Interviewer: The target is the second KH domain-containing protein of the KRR1 small subunit processome component, from a Candidatus Pacearchaeota archaeon: MENIYIRKINDVRKNLKELGEKLNVKINLSKNQVTFKGDTLNEFDASRVFEAIAFGFSVKKALLLKNDDYVFRIVKIKGHTRRNLVDIKARLIGKKGKTKRVFSDTSGCELMISEAEVGIIGSSEDVQNVETAVITLIKGSKQTNMYRFLEKKNKIKKKAPLL

The starting design is an 87-residue minibinder: MSERQRARRRQAEKVAKKLAQAAYSKGDDETTGETVIDGAVYDFRAVRDGDDITVTPSSDDPAADVSDLGSWVYNPDTGEFRVIRRR

In silico complex, binder last:
């Protein structure tokens, strides 16, 4: 039985019925701790979903991971740069959130930026493209180079019905 | 091959894929998982080797039968997940 800490536990509490039904597990909450029990495969799915919620994704976006075609990738910023984390986060978000919005709009991925990490949810190919773009931005490339890269990779509309 | 054997293979395949995806998500060189399939305990070991993640089943449970399962290779760049047949 896995025990996951979730800072924003109210998001889980508000969606408890949906999470239990969609994940096919019995969910127990104790303060900020989440436990769940069910069939082994359902517990694997629940673990992935709750880890994404703990990272900061909404319940709706984390539930995409119930689909086996979707993956959750965590990129550690310090693994790719010696630069100041505040500066790198500013580059990843961009002026008025433009860069983060471009990632979401053009890639088909959901992006979440934490203090030291970047979380990415999407299909395997889309996540690979976004991870490449994120790492290149972390290493110092200009945002416009990343916009061109992602637009080139994403010729097809990315507004899938599941998102 | 019986329906029971086929179902066991499908469940093992799903576990292996989920374990490979978990290893990819965290960037770990090795990830292990333990699960029960058809009343027997199985261990799964996902190991990153270059661009691919290989998952190998094993078991110390006398009720388990790993001989029919094989191993799996997950390519996170493409999303491909393939079985490697045993002898």
């Amino acid at each position: 039985m896995e025990n996951i800490y979730i800072r924003k536990i109210n998001d889980v509490r508000k969606n408890l019925k949906e999470l239990g039904e969609k994940l096919n597990v019995k969910i127990n909450l104790s303060k900020n701790q989440v436990t769940f029990k069910g069939d082994t495969l359902n517990e694997f799915d629940a673990s992935r979903v709750f880890e994404a919620i703990a990272f900061g994704f909404s319940v709706k976006k984390a539930l995409l991971l119930k689909n086996d075609d979707y993956v959750f990738r965590i990129v550690k910023i310090k693994g790719h740069t010696r630069r100041n984390l505040v500066d790198i986060k500013a580059r990843l978000i961009g002026k008025k959130g433009k860069t983060k919005r471009v990632f979401s709009d053009t890639s088909g991925c959901e992006l979440m930026i934490s203090e030291a990490e970047v979380g990415i949810i999407g299909s395997s190919e889309d996540v690979q493209n976004v991870e490449t773009a994120v790492i290149t931005l972390i290493k110092g490339s200009k945002q416009t180079n990343m916009y061109r890269f992602l637009e080139k990779k994403n010729k097809i509309k990315k507004k899938a019905p599941l998102l | 091959m019986s329906e029971r054997q086929r179902a066991r293979r499908r469940q093992a395949e799903k576990v292996a894929k989920k374990l490979a995806q978990a290893a990819y998500s965290k960037g770990d060189d090795e990830t292990t998982g333990e699960t029960v399939i058809d009343g027997a305990v199985y261990d799964f070991r996902a190991v990153r080797d270059g661009d691919d993640i290989t998952v190998t089943p094993s078991s110390d449970d006398p009720a388990a039968d790993v001989s029919d399962l094989g191993s799996w290779v997950y390519n996170p760049d493409t999303g491909e997940f393939r079985v490697i047949r045993r002898r």

Where do they meet?

Designer: The binder's first helix lies across a target helix bearing Leu41, Phe44 and Arg48, then passes the target's acidic Asp68 and its strand from Tyr70 to Ile74. Another part of the binder approaches the target's Ser124 and Gln128. All structures and outcomes here are computed, not measured.

Interviewer: Explain what K14F+P76T does to binding.

Designer: It is predicted to impair binding. The binder's Lys14 rests against the target's Leu41, and its Pro76 grazes the target's Ser124. The variant has no reliable placement, so neither change can be singled out. The starting design stays.

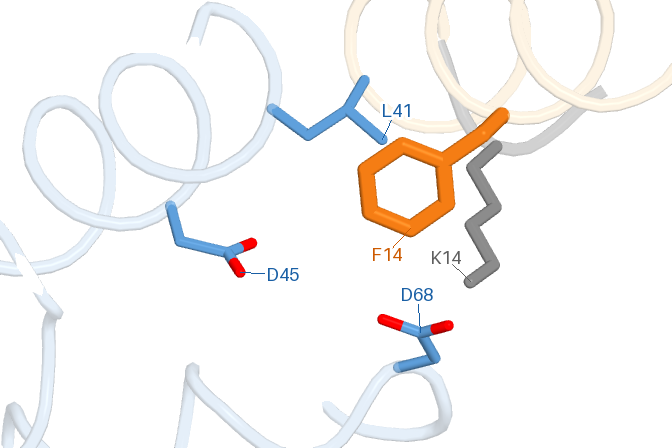
K14F beside the target's Leu41, Asp45 and Asp68, with the old side chain gray, the new one orange and target residues blue. Only one of the repeated predictions is pictured each time, with dashes for its possible hydrogen bonds; the text follows the consensus of the predictions, so the two can differ.

Interviewer: Is binding lower or higher after V15I+F81M?

Designer: Higher, by prediction, and this becomes the current lead. In the first helix, Val15 contacts the target's Leu41 and Phe44, while the larger Ile15 also reaches Thr40. Position 81, in a binder strand, makes no lasting contact either way. Fuller hydrophobic packing could explain the gain, but the changes come together.

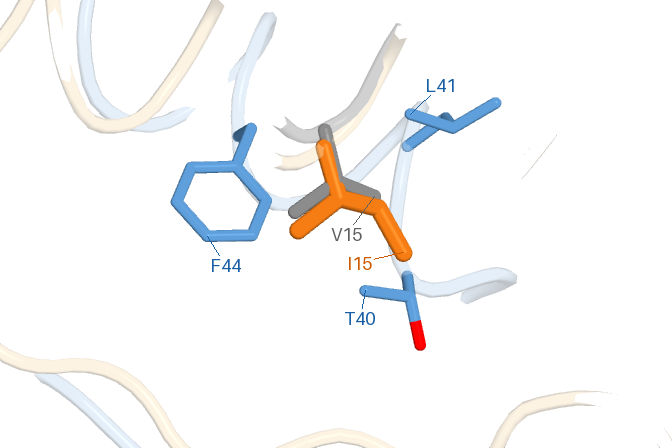
V15I with the target's Thr40, Leu41 and Phe44.

Interviewer: Is binding impaired by Y24K?

Designer: Yes, the prediction is weaker, so the current lead stands. The binder's Tyr24 lies against the target's Val71 and Arg73, with a backbone hydrogen bond to Arg73. Lys24 holds none of this, and the binder sits differently. A flexible, positive chain is probably a poor substitute for a flat ring beside arginine.

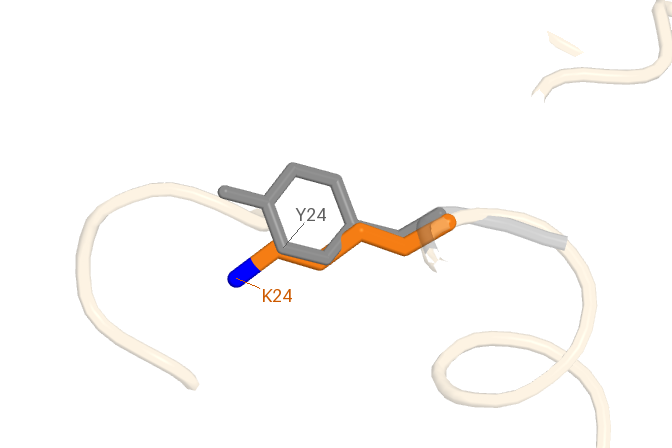
Y24K, with the old binder laid onto the new pose.

Interviewer: Tell me whether D28E+G79D affects binding.

Designer: It seems to: predicted binding weakens, and both changes are dropped. Binder loop position 28 has no persistent contact before or after. Gly79 brushes the target's Ser124, whereas Asp79 does not, and the pose shifts. Such sparse contacts don't explain the loss.

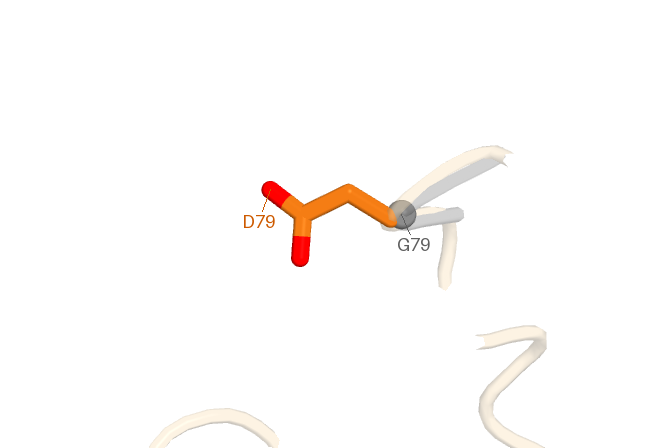
G79D, with the old binder laid onto the new pose.

Interviewer: Gain, loss or no change from Q21K?

Designer: A predicted gain, and it is carried forward. The binder's Gln21 hydrogen-bonds to the target's Arg48 and Asp68 backbone. Lys21 gives up Arg48 but keeps the backbone bond, adds a salt bridge to Asp68, bonds to the Tyr70 backbone and leans on Val71. The binder's Lys17 also pairs with Asp68, and its Lys18 no longer sits near the like-charged Arg48. Positive charge appears to suit this pocket of carboxylate and backbone oxygens.

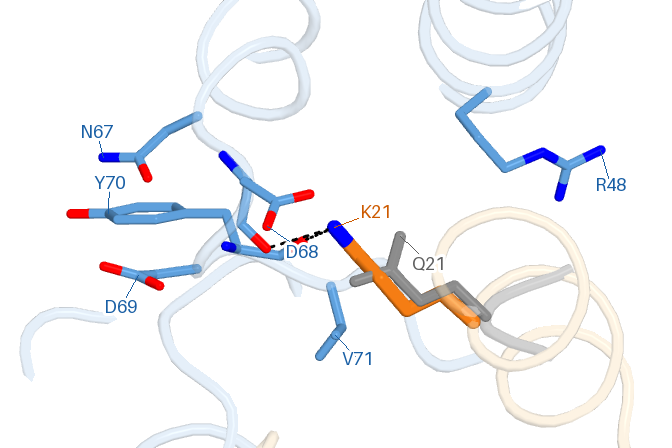
Q21K with the target's Arg48 and Asn67 through Val71.

Interviewer: What does I15N+Y74F do to binding?

Designer: It greatly impairs predicted binding, so neither change stays. In the current lead, Ile15 sits against the target's Phe44, and Tyr74 skims the target's Val71 and Ser124. The variant cannot be placed with confidence. A polar amide may suit the Phe44 surface poorly, but the missing tyrosine hydroxyl could matter too.

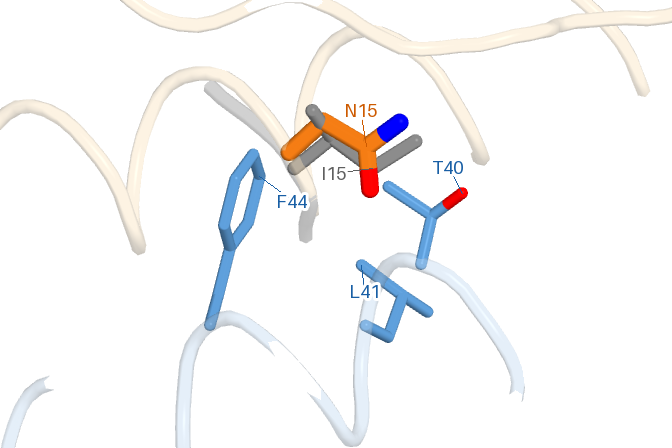
I15N with the target's Thr40, Leu41 and Phe44.

Interviewer: Lower or higher after K21M+Y24H?

Designer: Predicted binding is far lower, and the current lead remains. Met21 lacks the charged amine that engages the target's Asp68 and nearby backbone, and meets the target's Phe44 instead. His24 loses the tyrosine's hold on the target's Val71 and Arg73. The binder adopts another pose, plausibly because both anchors are disturbed.

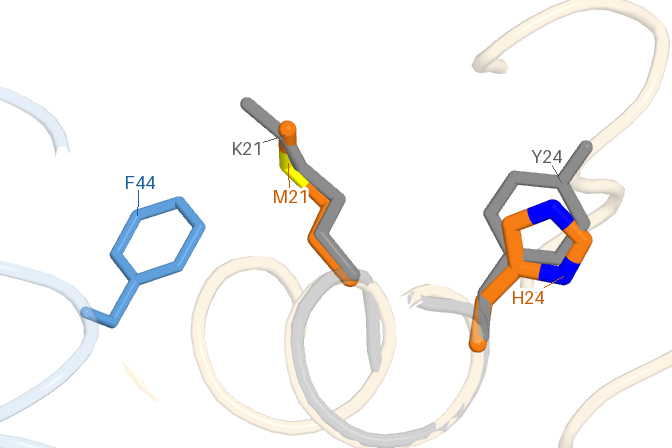
K21M+Y24H with the target's Phe44, the old binder laid onto the new pose.

Interviewer: Does Y24V+K26R impair binding?

Designer: Yes, severely in the prediction, and it is set aside. Valine removes the ring that covers the target's Val71 and Arg73. Arginine keeps the charge of Lys26, a binder loop residue paired with the target's Glu51. No dependable pose emerges. Given Y24K, I suspect the lost tyrosine, though this pair cannot establish that.

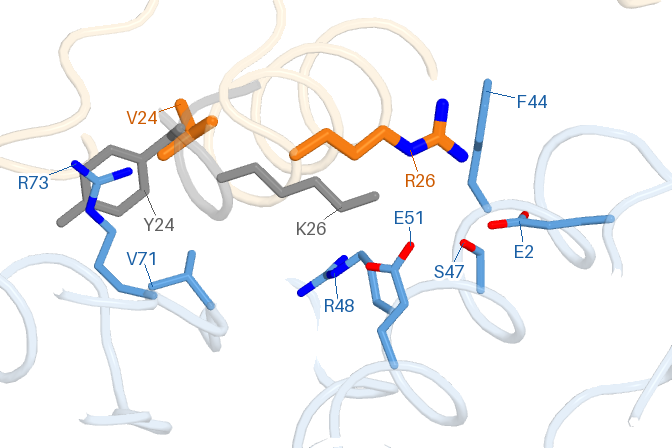
Y24V+K26R with target residues including Arg48, Glu51, Val71 and Arg73.

Interviewer: Tell me whether L19S+K26R makes a difference.

Designer: It seems to: predicted binding improves, making this the current lead. Ser19, in the first helix, only grazes the target's Phe44, where Leu19 nestles against it. Arg26 trades the salt bridge to the target's Glu51 for one to Glu117, and lies along Ile74. Arginine's reach may outweigh the lost packing, although neither change is isolated. K26R is at least tolerable when Tyr24 is present.

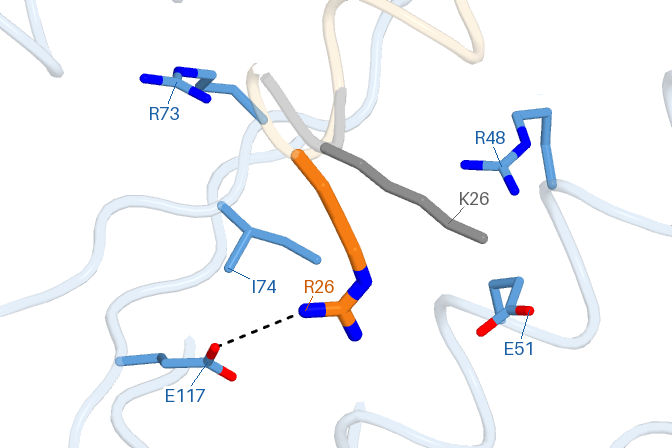
K26R with the target's Arg48, Glu51, Arg73, Ile74 and Glu117.

Interviewer: Gain, loss or no change from I15V?

Designer: Essentially no predicted change, so Ile15 stays. Valine loses the target's Thr40 but keeps Phe44. Either branched hydrophobic residue seems sufficient here, which cautions against crediting isoleucine alone for the V15I+F81M gain.

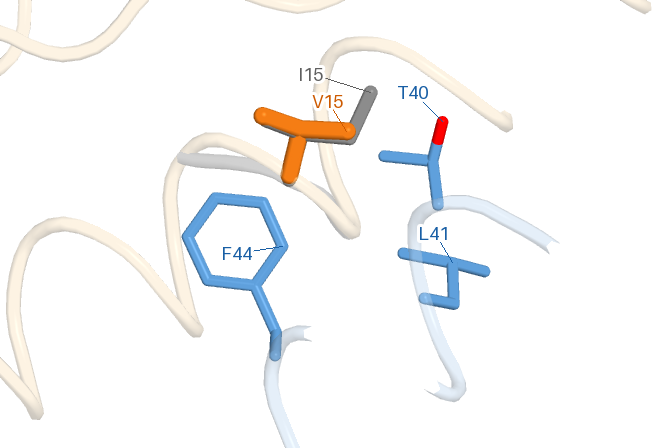
I15V with the target's Thr40, Leu41 and Phe44.

Interviewer: Explain the effect of T54V+D77S.

Designer: It enhances predicted binding, and both changes join the current lead. In a binder loop, Asp77 lies against the target's Gln128, and Ser77 keeps that contact while adding a hydrogen bond. The small hydroxyl may fit the amide better. Position 54, in a binder strand, has no stable target contact either way, though valine could help indirectly by favoring the strand.

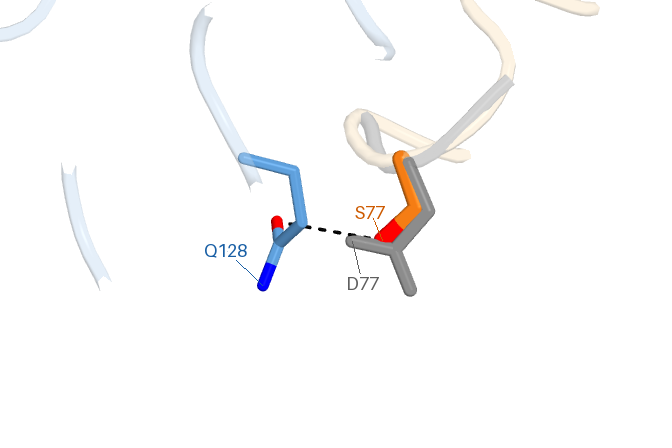
D77S with the target's Gln128.

Interviewer: Is binding lower or higher with V36T+Y74L?

Designer: Much lower, as modelled, so both are discarded. Binder strand position 36 just brushes the target's Thr40 with either residue. Leu74 loses the tyrosine's light touch on the target's Val71 and Ser124. Farther away, the binder's Lys17 and Lys21 lose their salt bridges to the target's Asp68. These strand residues may help position the helix, since their own contacts hardly explain the drop.

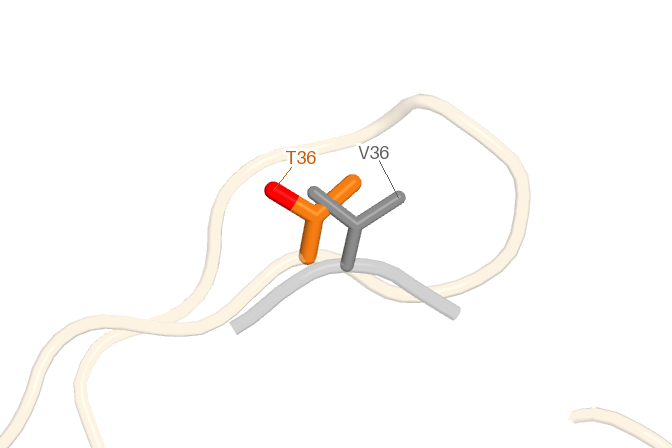
Close-up of V36T in the binder.

Interviewer: Is binding impaired by S19N+R26V?

Designer: Yes, predicted binding falls sharply, and the current lead holds. Ser19 makes only glancing contact with the target's Phe44, while Arg26 engages the target's Ile74 and Glu117. Valine cannot form that salt bridge, a plausible cause. But the variant's placement is uncertain, and Asn19 may contribute.

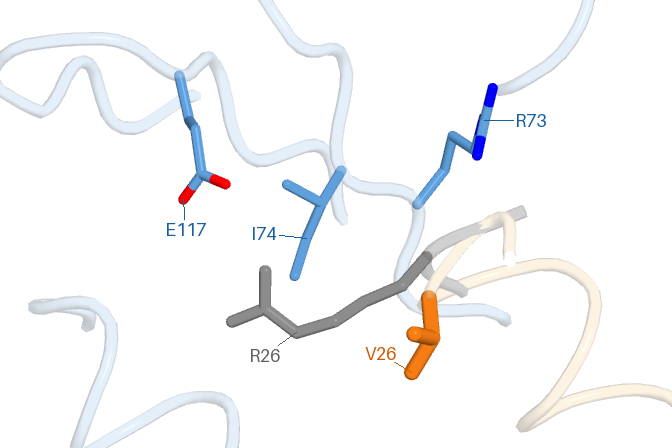
R26V with the target's Arg73, Ile74 and Glu117, the variant laid onto the earlier design's pose.

Interviewer: Tell me whether S25A+G27A affects binding.

Designer: It appears to: computed binding weakens, so neither is kept. The binder's Ser25 hydrogen-bonds to the target's Arg48 and Phe72 backbone. Ala25, without a hydroxyl, retains only its own backbone bonds to Arg73 and Ile74. Loop position 27 grazes Arg73 either way. The binder's Lys18, Tyr24 and Ser77 also lose contacts with Asp68, Glu131 and Gln128, respectively. The hydroxyl probably matters, though replacing glycine could also strain the loop.

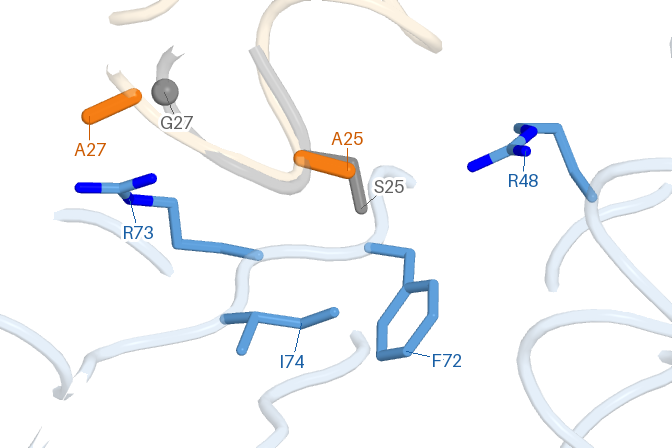
S25A+G27A with the target's Arg48, Phe72, Arg73 and Ile74.

Interviewer: Gain, loss or no change from K21Q+Y24V?

Designer: A large predicted loss, so this is dropped too. Gln21 keeps the target's Val71 but loses the Asp68 salt bridge and the bonds to the target's backbone. Val24 still touches Arg73, but gives up Val71 and the hydrogen bonds to Arg73 and Glu131. The binder's Lys17 also leaves Asp68, and its Gln11 leaves Leu41. Both changes likely contribute, judging by the single changes at these positions.

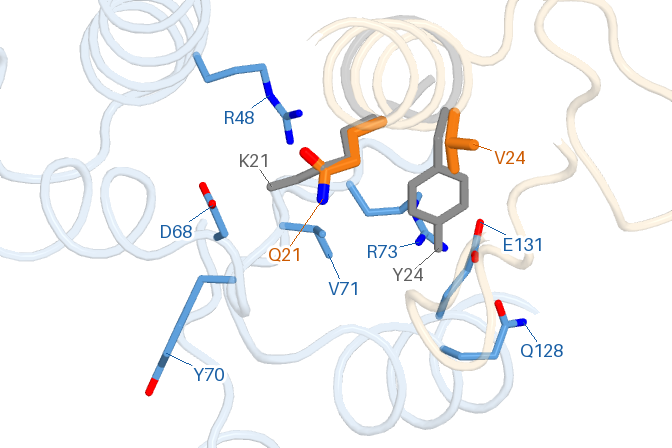
K21Q+Y24V with target residues including Asp68, Tyr70, Val71, Arg73 and Glu131.

Interviewer: Which design comes out best overall?

Designer: The one carrying V15I+L19S+Q21K+K26R+T54V+D77S+F81M. Its modelled interface is confident, and it is predicted to bind far better than the start: MSERQRARRRQAEKIAKKSAKAAYSRGDDETTGETVIDGAVYDFRAVRDGDDIVVTPSSDDPAADVSDLGSWVYNPSTGEMRVIRRR

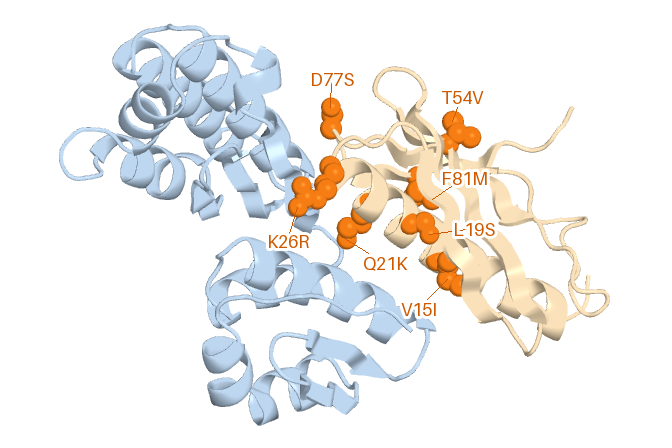
The whole final complex, target pale blue and binder pale orange, with side chains that differ from the start as orange spheres.

Interviewer: What does this target want from a binder?

Designer: The predictions favor a helix with lysines at 17, 18 and 21 around the target's Asp68, with Lys18 also reaching Asp45. They favor tyrosine at binder position 24, against the target's Val71 and Arg73, and serine at 25, bonding to Arg48 and the strand backbone. Lys21 and Tyr24 have the clearest support, since each is tested alone.

At binder position 15, isoleucine or valine suits the target's Phe44, while Gln11 and Lys14 cover Leu41. Arginine at 26 for the target's Glu117 and serine at 77 for its Gln128 are favored too, although both arrive with other changes.

The predictions argue against replacing Tyr24 or removing the charge at 21. More tentatively, from paired changes, avoid a polar residue at 15, losing the hydroxyl at 25, a short uncharged residue at 26, or replacing the binder's Tyr74, however light its contacts look.